# Designing a minibinder for a clostridial EIIA protein

The target is the ascorbate-specific PTS system EIIA component from Clostridium, or possibly one domain of it.

Target sequence: MNFIRDLLNENNIILKAKAFNKEEAVRLAAEPLLKDGSITEEYVKDILEKINDLGPYMAIMPGVVIAHSRPGDYVLKDCISMLTLENPVEFGHEDNDPIEIIFVIGAKENTGHLDALQDLARVLINEDSVNKIKNAQNKEEIMELFM

Starting binder sequence: MESQQRRFLEIFKSQIEAMKEAKKSGDGNYRKYRRPVKRFLGIFLLMAWYTDDEEIKREFLEAIEEAREYIERNR

Predicted starting complex, target first:
Amino acid sequence: MNFIRDLLNENNIILKAKAFNKEEAVRLAAEPLLKDGSITEEYVKDILEKINDLGPYMAIMPGVVIAHSRPGDYVLKDCISMLTLENPVEFGHEDNDPIEIIFVIGAKENTGHLDALQDLARVLINEDSVNKIKNAQNKEEIMELFM
Amino acid sequence: MESQQRRFLEIFKSQIEAMKEAKKSGDGNYRKYRRPVKRFLGIFLLMAWYTDDEEIKREFLEAIEEAREYIERNR
């Protein structure tokens, strides 16, 4: 299964969102997954708690955060969302701030997280792909990158 | 499963060696070869955190630390 290609769609992509801080940005990115029942509010709270402790580690490359928590009962379906920020936000990472792209990942088991990370790595290893995501004007541009 | 993670690990190790060689050669390409090394650090740290294979986890963490220390010493 290609985790990203199978699960990312128009309903869980948000372009050019406005947020004042990292917590607001993550909540905005998680909204589609809350709405479709993939995750619970408890999962979002767990992510936000970890951002305060582990935030730099979630900023995995320049401009990109992967927001997630451990698999468990708070994730009902394997899921992903992607959000781009109109104005960059600081997550506290020495080299990777400011952040413009947020992925939220929920997986029922550790293998789902690993699959998602591998799928993201294949695309994001190309710096041009990150720039295309940051500058995307429509969701089709995003989905084409992950096809 | 081991083959995918092993493949990424081998790519990462190769990139580290290319970065080191570029620095030693002194031809001005160090930052060019450093860029992909820095790009992989975060994702590979997360992969190490979630993998259940202790050998693969250890190898990822060792490679990451080697890269971080080298980059810091050669700013």

All structures and outcomes here are computed rather than measured, with each mutation's effect inferred from the predicted interface.

## Phe8Leu

What does Phe8Leu do in the binder's first helix?

Prediction: The calculation is indifferent. Phe8 lies against target Gln118 and Ala121, while the smaller leucine keeps only Ala121. Binder Gln5 gains a hydrogen bond to Gln118, which may compensate. The starting design remains the running best.

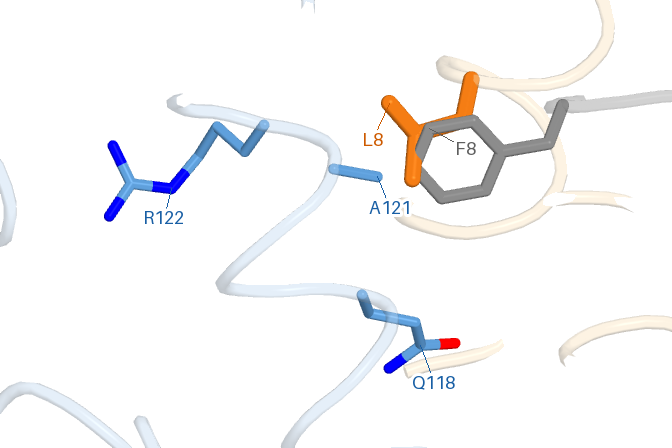
Phe8Leu with target Gln118, Ala121 and Arg122; close-ups show old side chains in gray, new ones in orange and target residues in blue. These views use one predicted model apiece and draw its polar contacts as dashes; the description keeps to bonds found in a majority of the models.

## Gly42Trp + Met47Val

How does Gly42Trp + Met47Val fare in the binder's second helix?

Prediction: It comes out behind, with no reliable pose. Gly42 grazes target Ile60, and Met47 reaches target Leu114, Leu117 and Gln118. Tryptophan may crowd the interface, or valine may be too short.

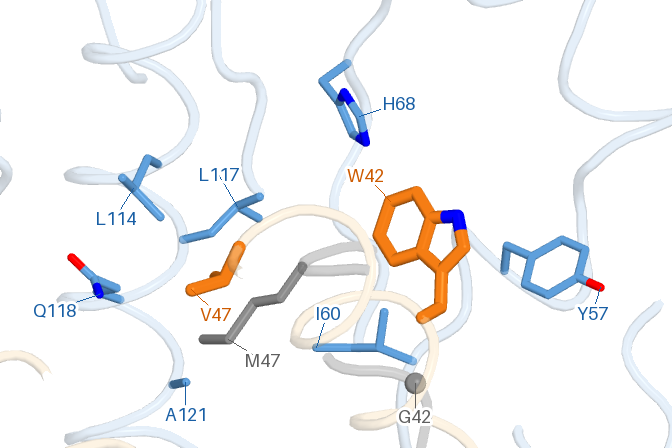
Gly42Trp + Met47Val with target Ile60, Leu114, Leu117 and Gln118.

## Gly42Ala

What about Gly42Ala alone?

Prediction: It is disfavored, and the binder's placement becomes uncertain. Alanine normally suits a helix better than glycine, so the likely problem is limited room beside target Ile60.

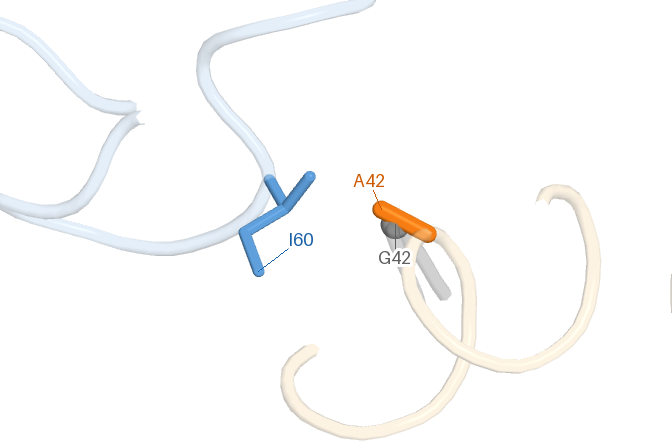
Gly42Ala beside target Ile60.

## Arg35Lys + Gly42Ala + Leu45Phe

How does the binder respond to Arg35Lys + Gly42Ala + Leu45Phe?

Prediction: The variant falls behind and has no dependable pose. In the running best, Arg35 forms a salt bridge with target Glu127, and Leu45 brushes target Tyr57. Gly42Ala is disfavored by itself, so this says little about the other two mutations.

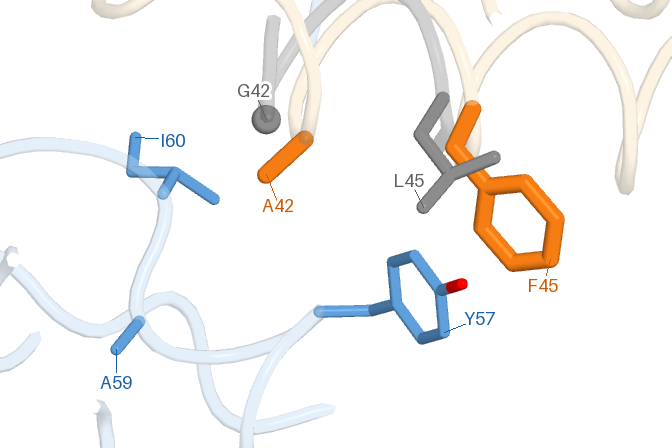
Gly42Ala and Leu45Phe with target Tyr57, Ala59 and Ile60.

## Arg39Asn + Gly42Phe

What follows from Arg39Asn + Gly42Phe?

Prediction: The calculation disfavors the pair and cannot place the binder confidently. Arg39 rests on target Met61 and pairs with target Glu127, a salt bridge that neutral asparagine cannot make. Phenylalanine also adds bulk at position 42, so either mutation could be responsible.

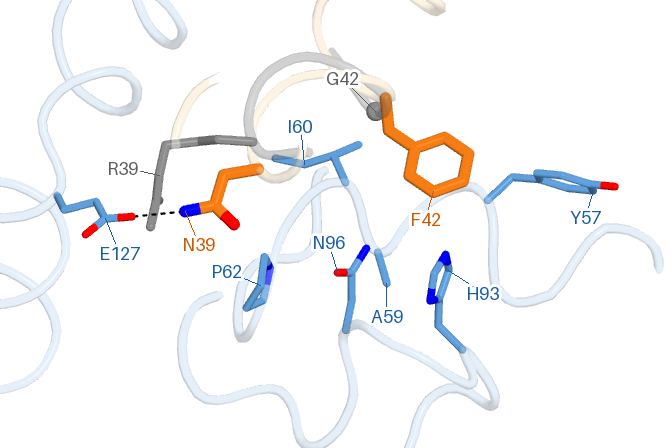
Arg39Asn + Gly42Phe with target Ile60, Pro62 and Glu127.

## Leu45Arg + Leu46Ile

Where does Leu45Arg + Leu46Ile stand?

Prediction: It is about level with the running best and is not kept. Position 45 loses only its faint contact with target Tyr57. Ile46 gives up target His68 but holds Ile60 and Leu117, perhaps preserving the hydrophobic packing that matters.

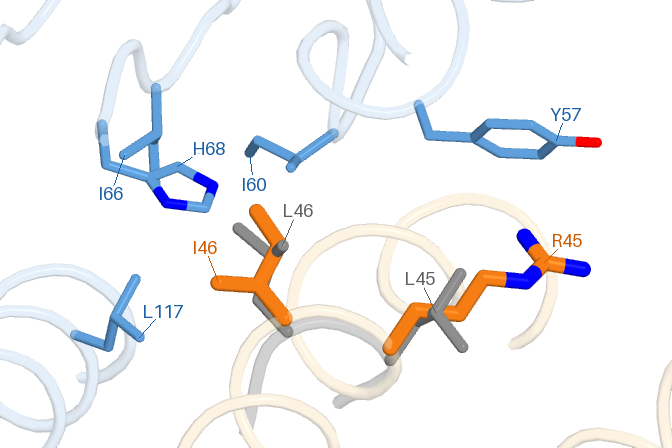
Leu45Arg + Leu46Ile with target Tyr57, Ile60, His68 and Leu117.

## Arg39Thr + Phe40Leu + Tyr50Asp

What is the effect of Arg39Thr + Phe40Leu + Tyr50Asp?

Prediction: Little changes overall, so the running best stands. Thr39 trades target Met61 and the Glu127 salt bridge for Leu124 and Ile125, while Leu40 keeps target Ile125. Asp50 loses the tyrosine's broad packing but still hydrogen-bonds to target His68 and adds a backbone hydrogen bond with Asn110. Gains and losses may cancel.

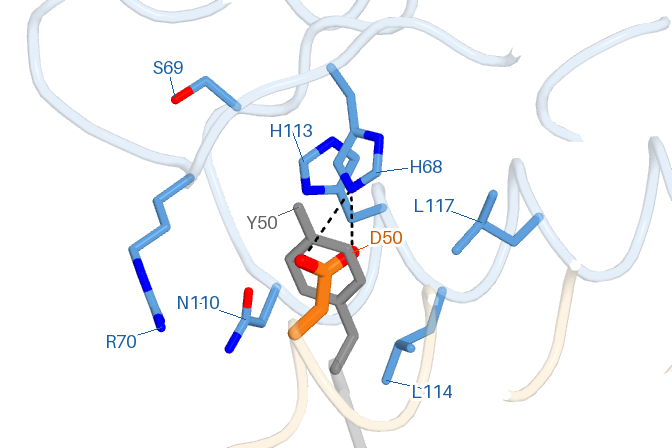
Tyr50Asp with target His68, Asn110, His113 and Leu117.

## Met47Leu

How does Met47Leu affect the starting design?

Prediction: It comes out even and is set aside. Leucine keeps target Leu117 and Gln118 but loses Leu114, and binder Arg39 loses its salt bridge. One aliphatic side chain seems to stand in adequately for the other.

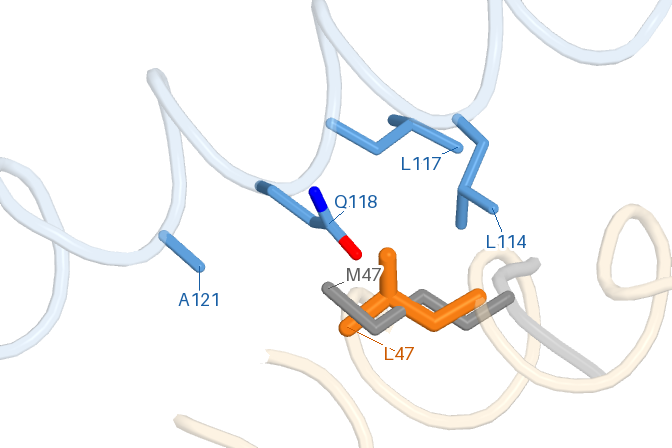
Met47Leu with target Leu114, Leu117 and Gln118.

## Ile43Leu + Trp49Gln

What happens with Ile43Leu + Trp49Gln?

Prediction: The pair comes out ahead and becomes the running best. Leu43 still meets target Met61 and Ala121, and its packing on Ile60 gives way to a hydrogen bond between their backbones. Gln49 drops the tryptophan's slight contact with target Arg70.

Binder Phe40 and Leu46 gain target Met61 and Tyr57, respectively, while Arg39 loses its salt bridge and Met47 loses target Leu114. The helix may sit better, though neither mutation can be credited alone.

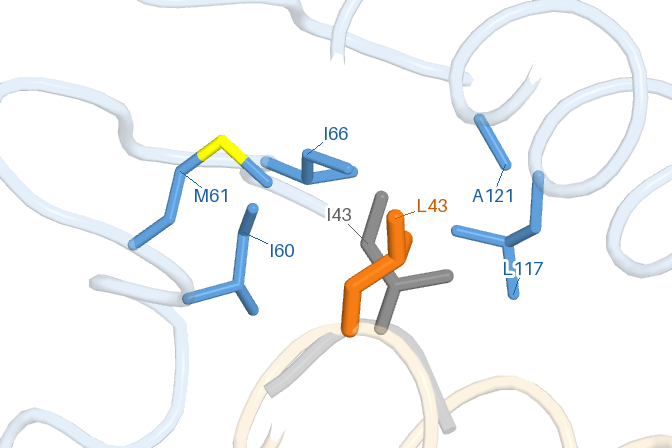
Ile43Leu with target Ile60, Met61 and Ala121.

## Arg35Pro + Arg39Glu

How does the new running best take Arg35Pro + Arg39Glu?

Prediction: The variant is strongly disfavored, with no trustworthy pose. Arg35 had paired with target Glu127, and Arg39 had lain against it while hydrogen-bonding to the target's Leu124 backbone. Proline removes a positive charge and may distort the helix, while glutamate could repel Glu127.

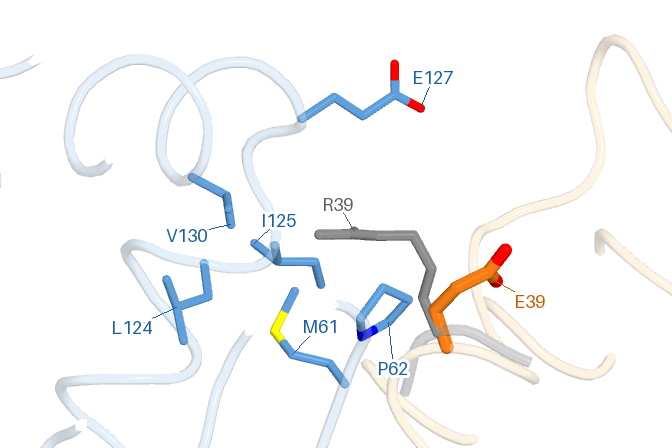
Arg39Glu with target Pro62, Leu124 and Glu127.

## Gly42Ala + Glu65Arg

What does Gly42Ala + Glu65Arg do?

Prediction: It comes out behind. Ala42 presses against target Ile60 and binder Arg39 regains its salt bridge, but binder Leu43 loses target Met61. Position 65, in the third helix, makes no lasting target contact either way. The added methyl may nudge the second helix outward, consistent with the other position 42 variants.

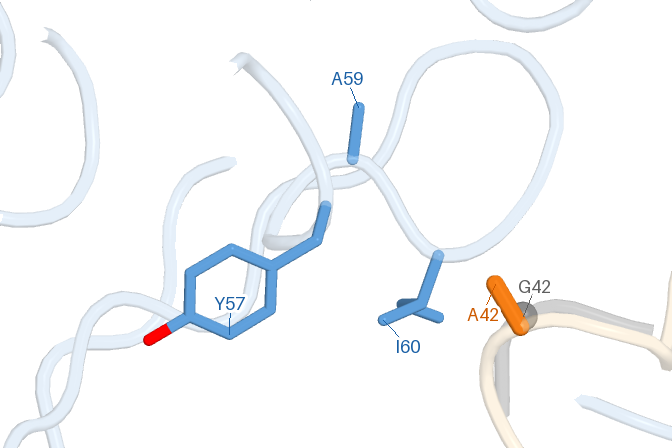
Gly42Ala with target Tyr57, Ala59 and Ile60.

## Gln49Phe

How is Gln49Phe received?

Prediction: The calculation disfavors it. Neither side chain holds a steady contact with the target, so contacts do not explain the result.

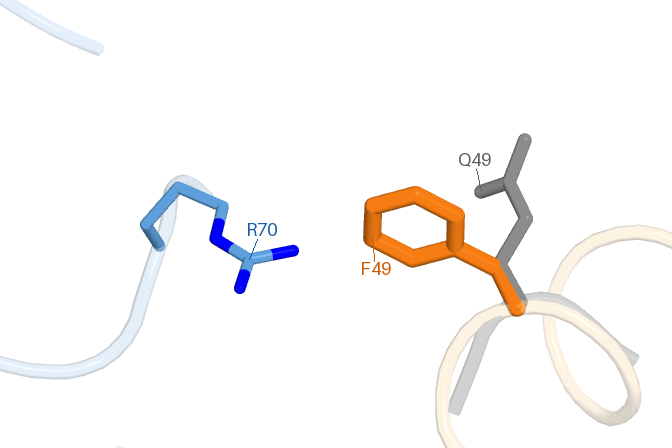
Gln49Phe with target Arg70.

## Gln4Phe

What does Gln4Phe bring to the first helix?

Prediction: It falls behind the running best. Phenylalanine turns the glutamine's glancing contacts with target Gln118 and Arg122 into packing, but binder Leu43 loses target Met61. A ring at this polar spot may disturb the fit elsewhere.

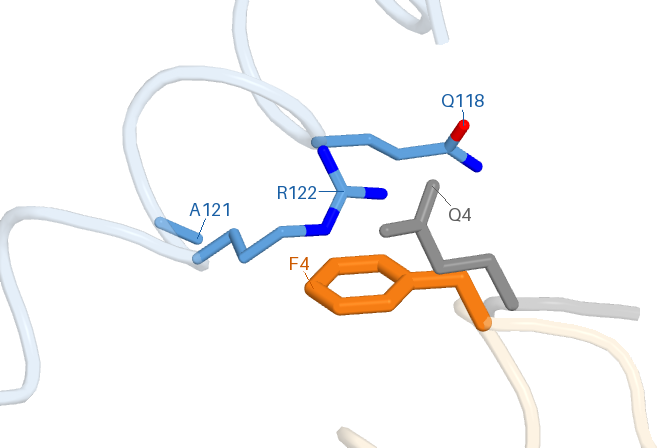
Gln4Phe with target Gln118 and Arg122.

## Arg39Phe + Met47Phe + Thr51Lys

Where does Arg39Phe + Met47Phe + Thr51Lys land?

Prediction: It comes out far behind, and its pose is uncertain. Phenylalanine cannot supply Arg39's side-chain hydrogen bond to the target backbone, and a second ring may fit poorly where Met47 meets target Leu117. Lys51 puts charge in a loop that skims target Leu114. The three effects cannot be separated.

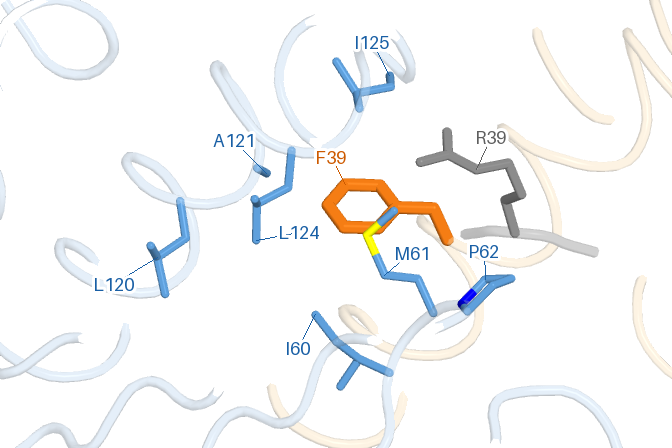
Arg39Phe with target Pro62, Leu124 and Ile125.

## Met47Leu

How does Met47Leu fare alongside Leu43 and Gln49?

Prediction: It is favored and joins the running best. Here methionine packs only against target Leu117, while leucine also reaches Gln118, although binder Leu46 loses target Tyr57. This mutation was neutral in the starting design, where methionine already reached Gln118, so its value appears to depend on its surroundings.

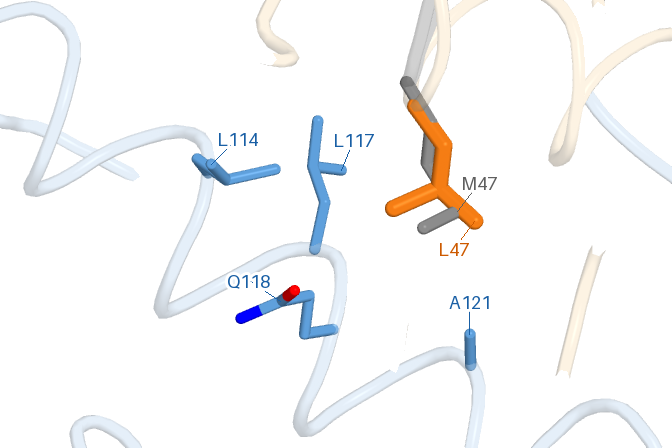
Met47Leu with target Leu114, Leu117 and Gln118.

## Gln15Ser + Phe40Tyr + Thr51Met

What comes of Gln15Ser + Phe40Tyr + Thr51Met?

Prediction: The variant moves ahead, and all three mutations are kept. Tyr40 holds target Ile125 but loses Met61. Position 15 still has no steady target contact, and position 51 still only skims target Leu114. Binder Phe8 gains target Gln118 and binder Phe44 gains Ile125, so the benefit may be indirect, with no single mutation identifiable as its source.

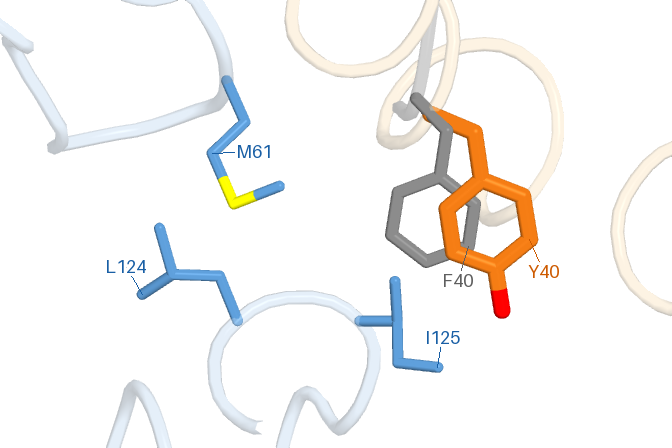
Phe40Tyr with target Met61, Leu124 and Ile125.

## Gln4Phe

What does Gln4Phe do in this running best?

Prediction: It is again disfavored. Both side chains lie against target Arg122, but with phenylalanine, binder Gln5 loses target Gln118 and binder Phe8 loses Ile125. The ring seems to cost its neighbors their packing.

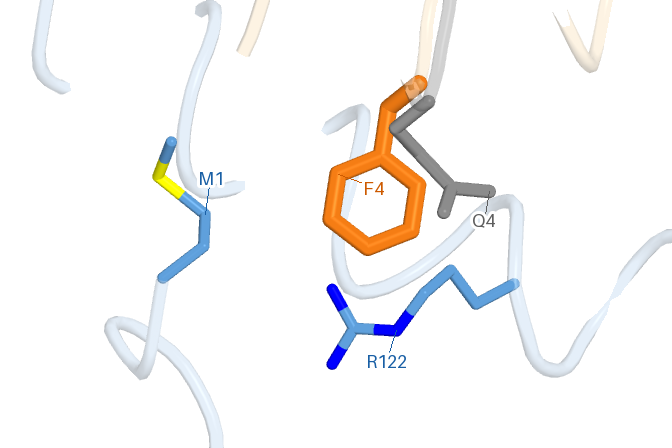
Gln4Phe with target Met1 and Arg122.

## Gln4Phe + Phe8Trp + Asp52Gly

How does Gln4Phe + Phe8Trp + Asp52Gly compare?

Prediction: It trails by a wide margin. Phe4 stays on target Arg122, while Trp8 keeps Gln118, Ala121 and Arg122 but loses Ile125. Binder Arg39 also loses its hydrogen bond to the Ile125 backbone. Loop position 52 has no steady target contact either way. The setback exceeds that of Gln4Phe alone, perhaps through tryptophan's bulk or a looser loop.

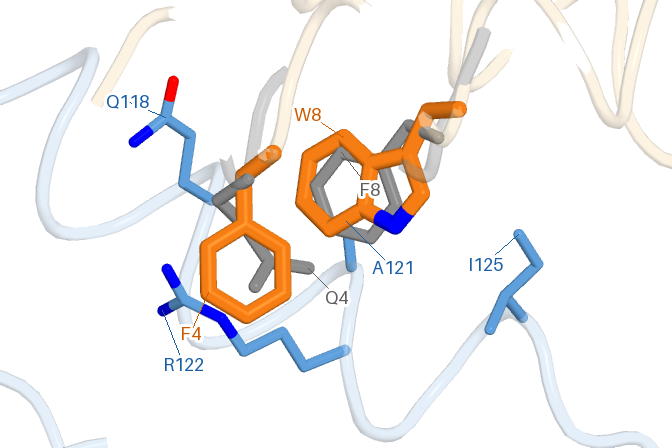
Gln4Phe and Phe8Trp with target Gln118, Ala121, Arg122 and Ile125.

## The final design

The overall best carries Gln15Ser + Phe40Tyr + Ile43Leu + Met47Leu + Trp49Gln + Thr51Met. It comes out far ahead of the starting design, with a confidently predicted interface.

Final binder sequence: MESQQRRFLEIFKSSIEAMKEAKKSGDGNYRKYRRPVKRYLGLFLLLAQYMDDEEIKREFLEAIEEAREYIERNR

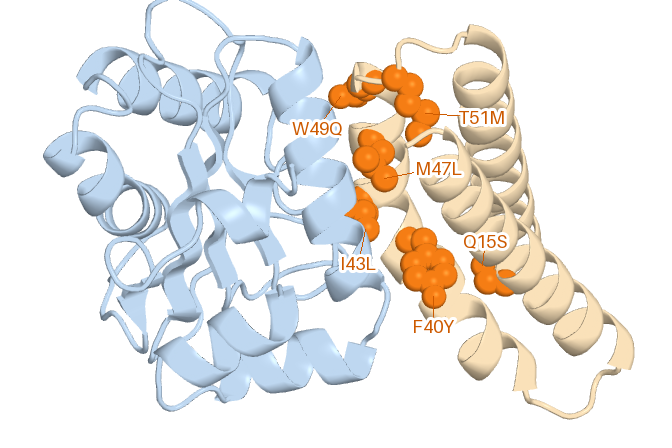
The final complex, with the target in pale blue, the binder in pale orange and side chains that differ from the start as orange spheres.

## What does this target want from a binder?

The predictions favor a helix with an aliphatic center. Binder Leu43 covers target Ile60, Met61 and Ala121, Leu46 meets Ile66, His68 and Leu117, and Leu47 lies on Leu114, Leu117 and Gln118. Isoleucine is tolerated at 46.

Aromatic rings flank this center. Binder Phe8, Tyr40 and Phe44 gather around target Ile125, while Tyr50 packs broadly and hydrogen-bonds to target His68. Smaller residues at 8, 40 and 50 were tolerated in the starting background, with no net gain.

The edges suit polar side chains. Binder Arg35 and Lys38 pair with target Glu127 and Asp95, and Arg39 hydrogen-bonds to the target backbone at Leu124 and Ile125, although threonine was tolerated at 39 in one combination. Binder Gln4 and Gln5 meet target Arg122 and Gln118.

The calculations argue against replacing Gly42 and against phenylalanine at 4 or 49. Proline at 35, glutamate or phenylalanine at 39, phenylalanine at 47 and tryptophan at 8 are suspect, though seen only in combinations. Above all, the predictions favor a good fit across the whole interface over extra contacts at any one position.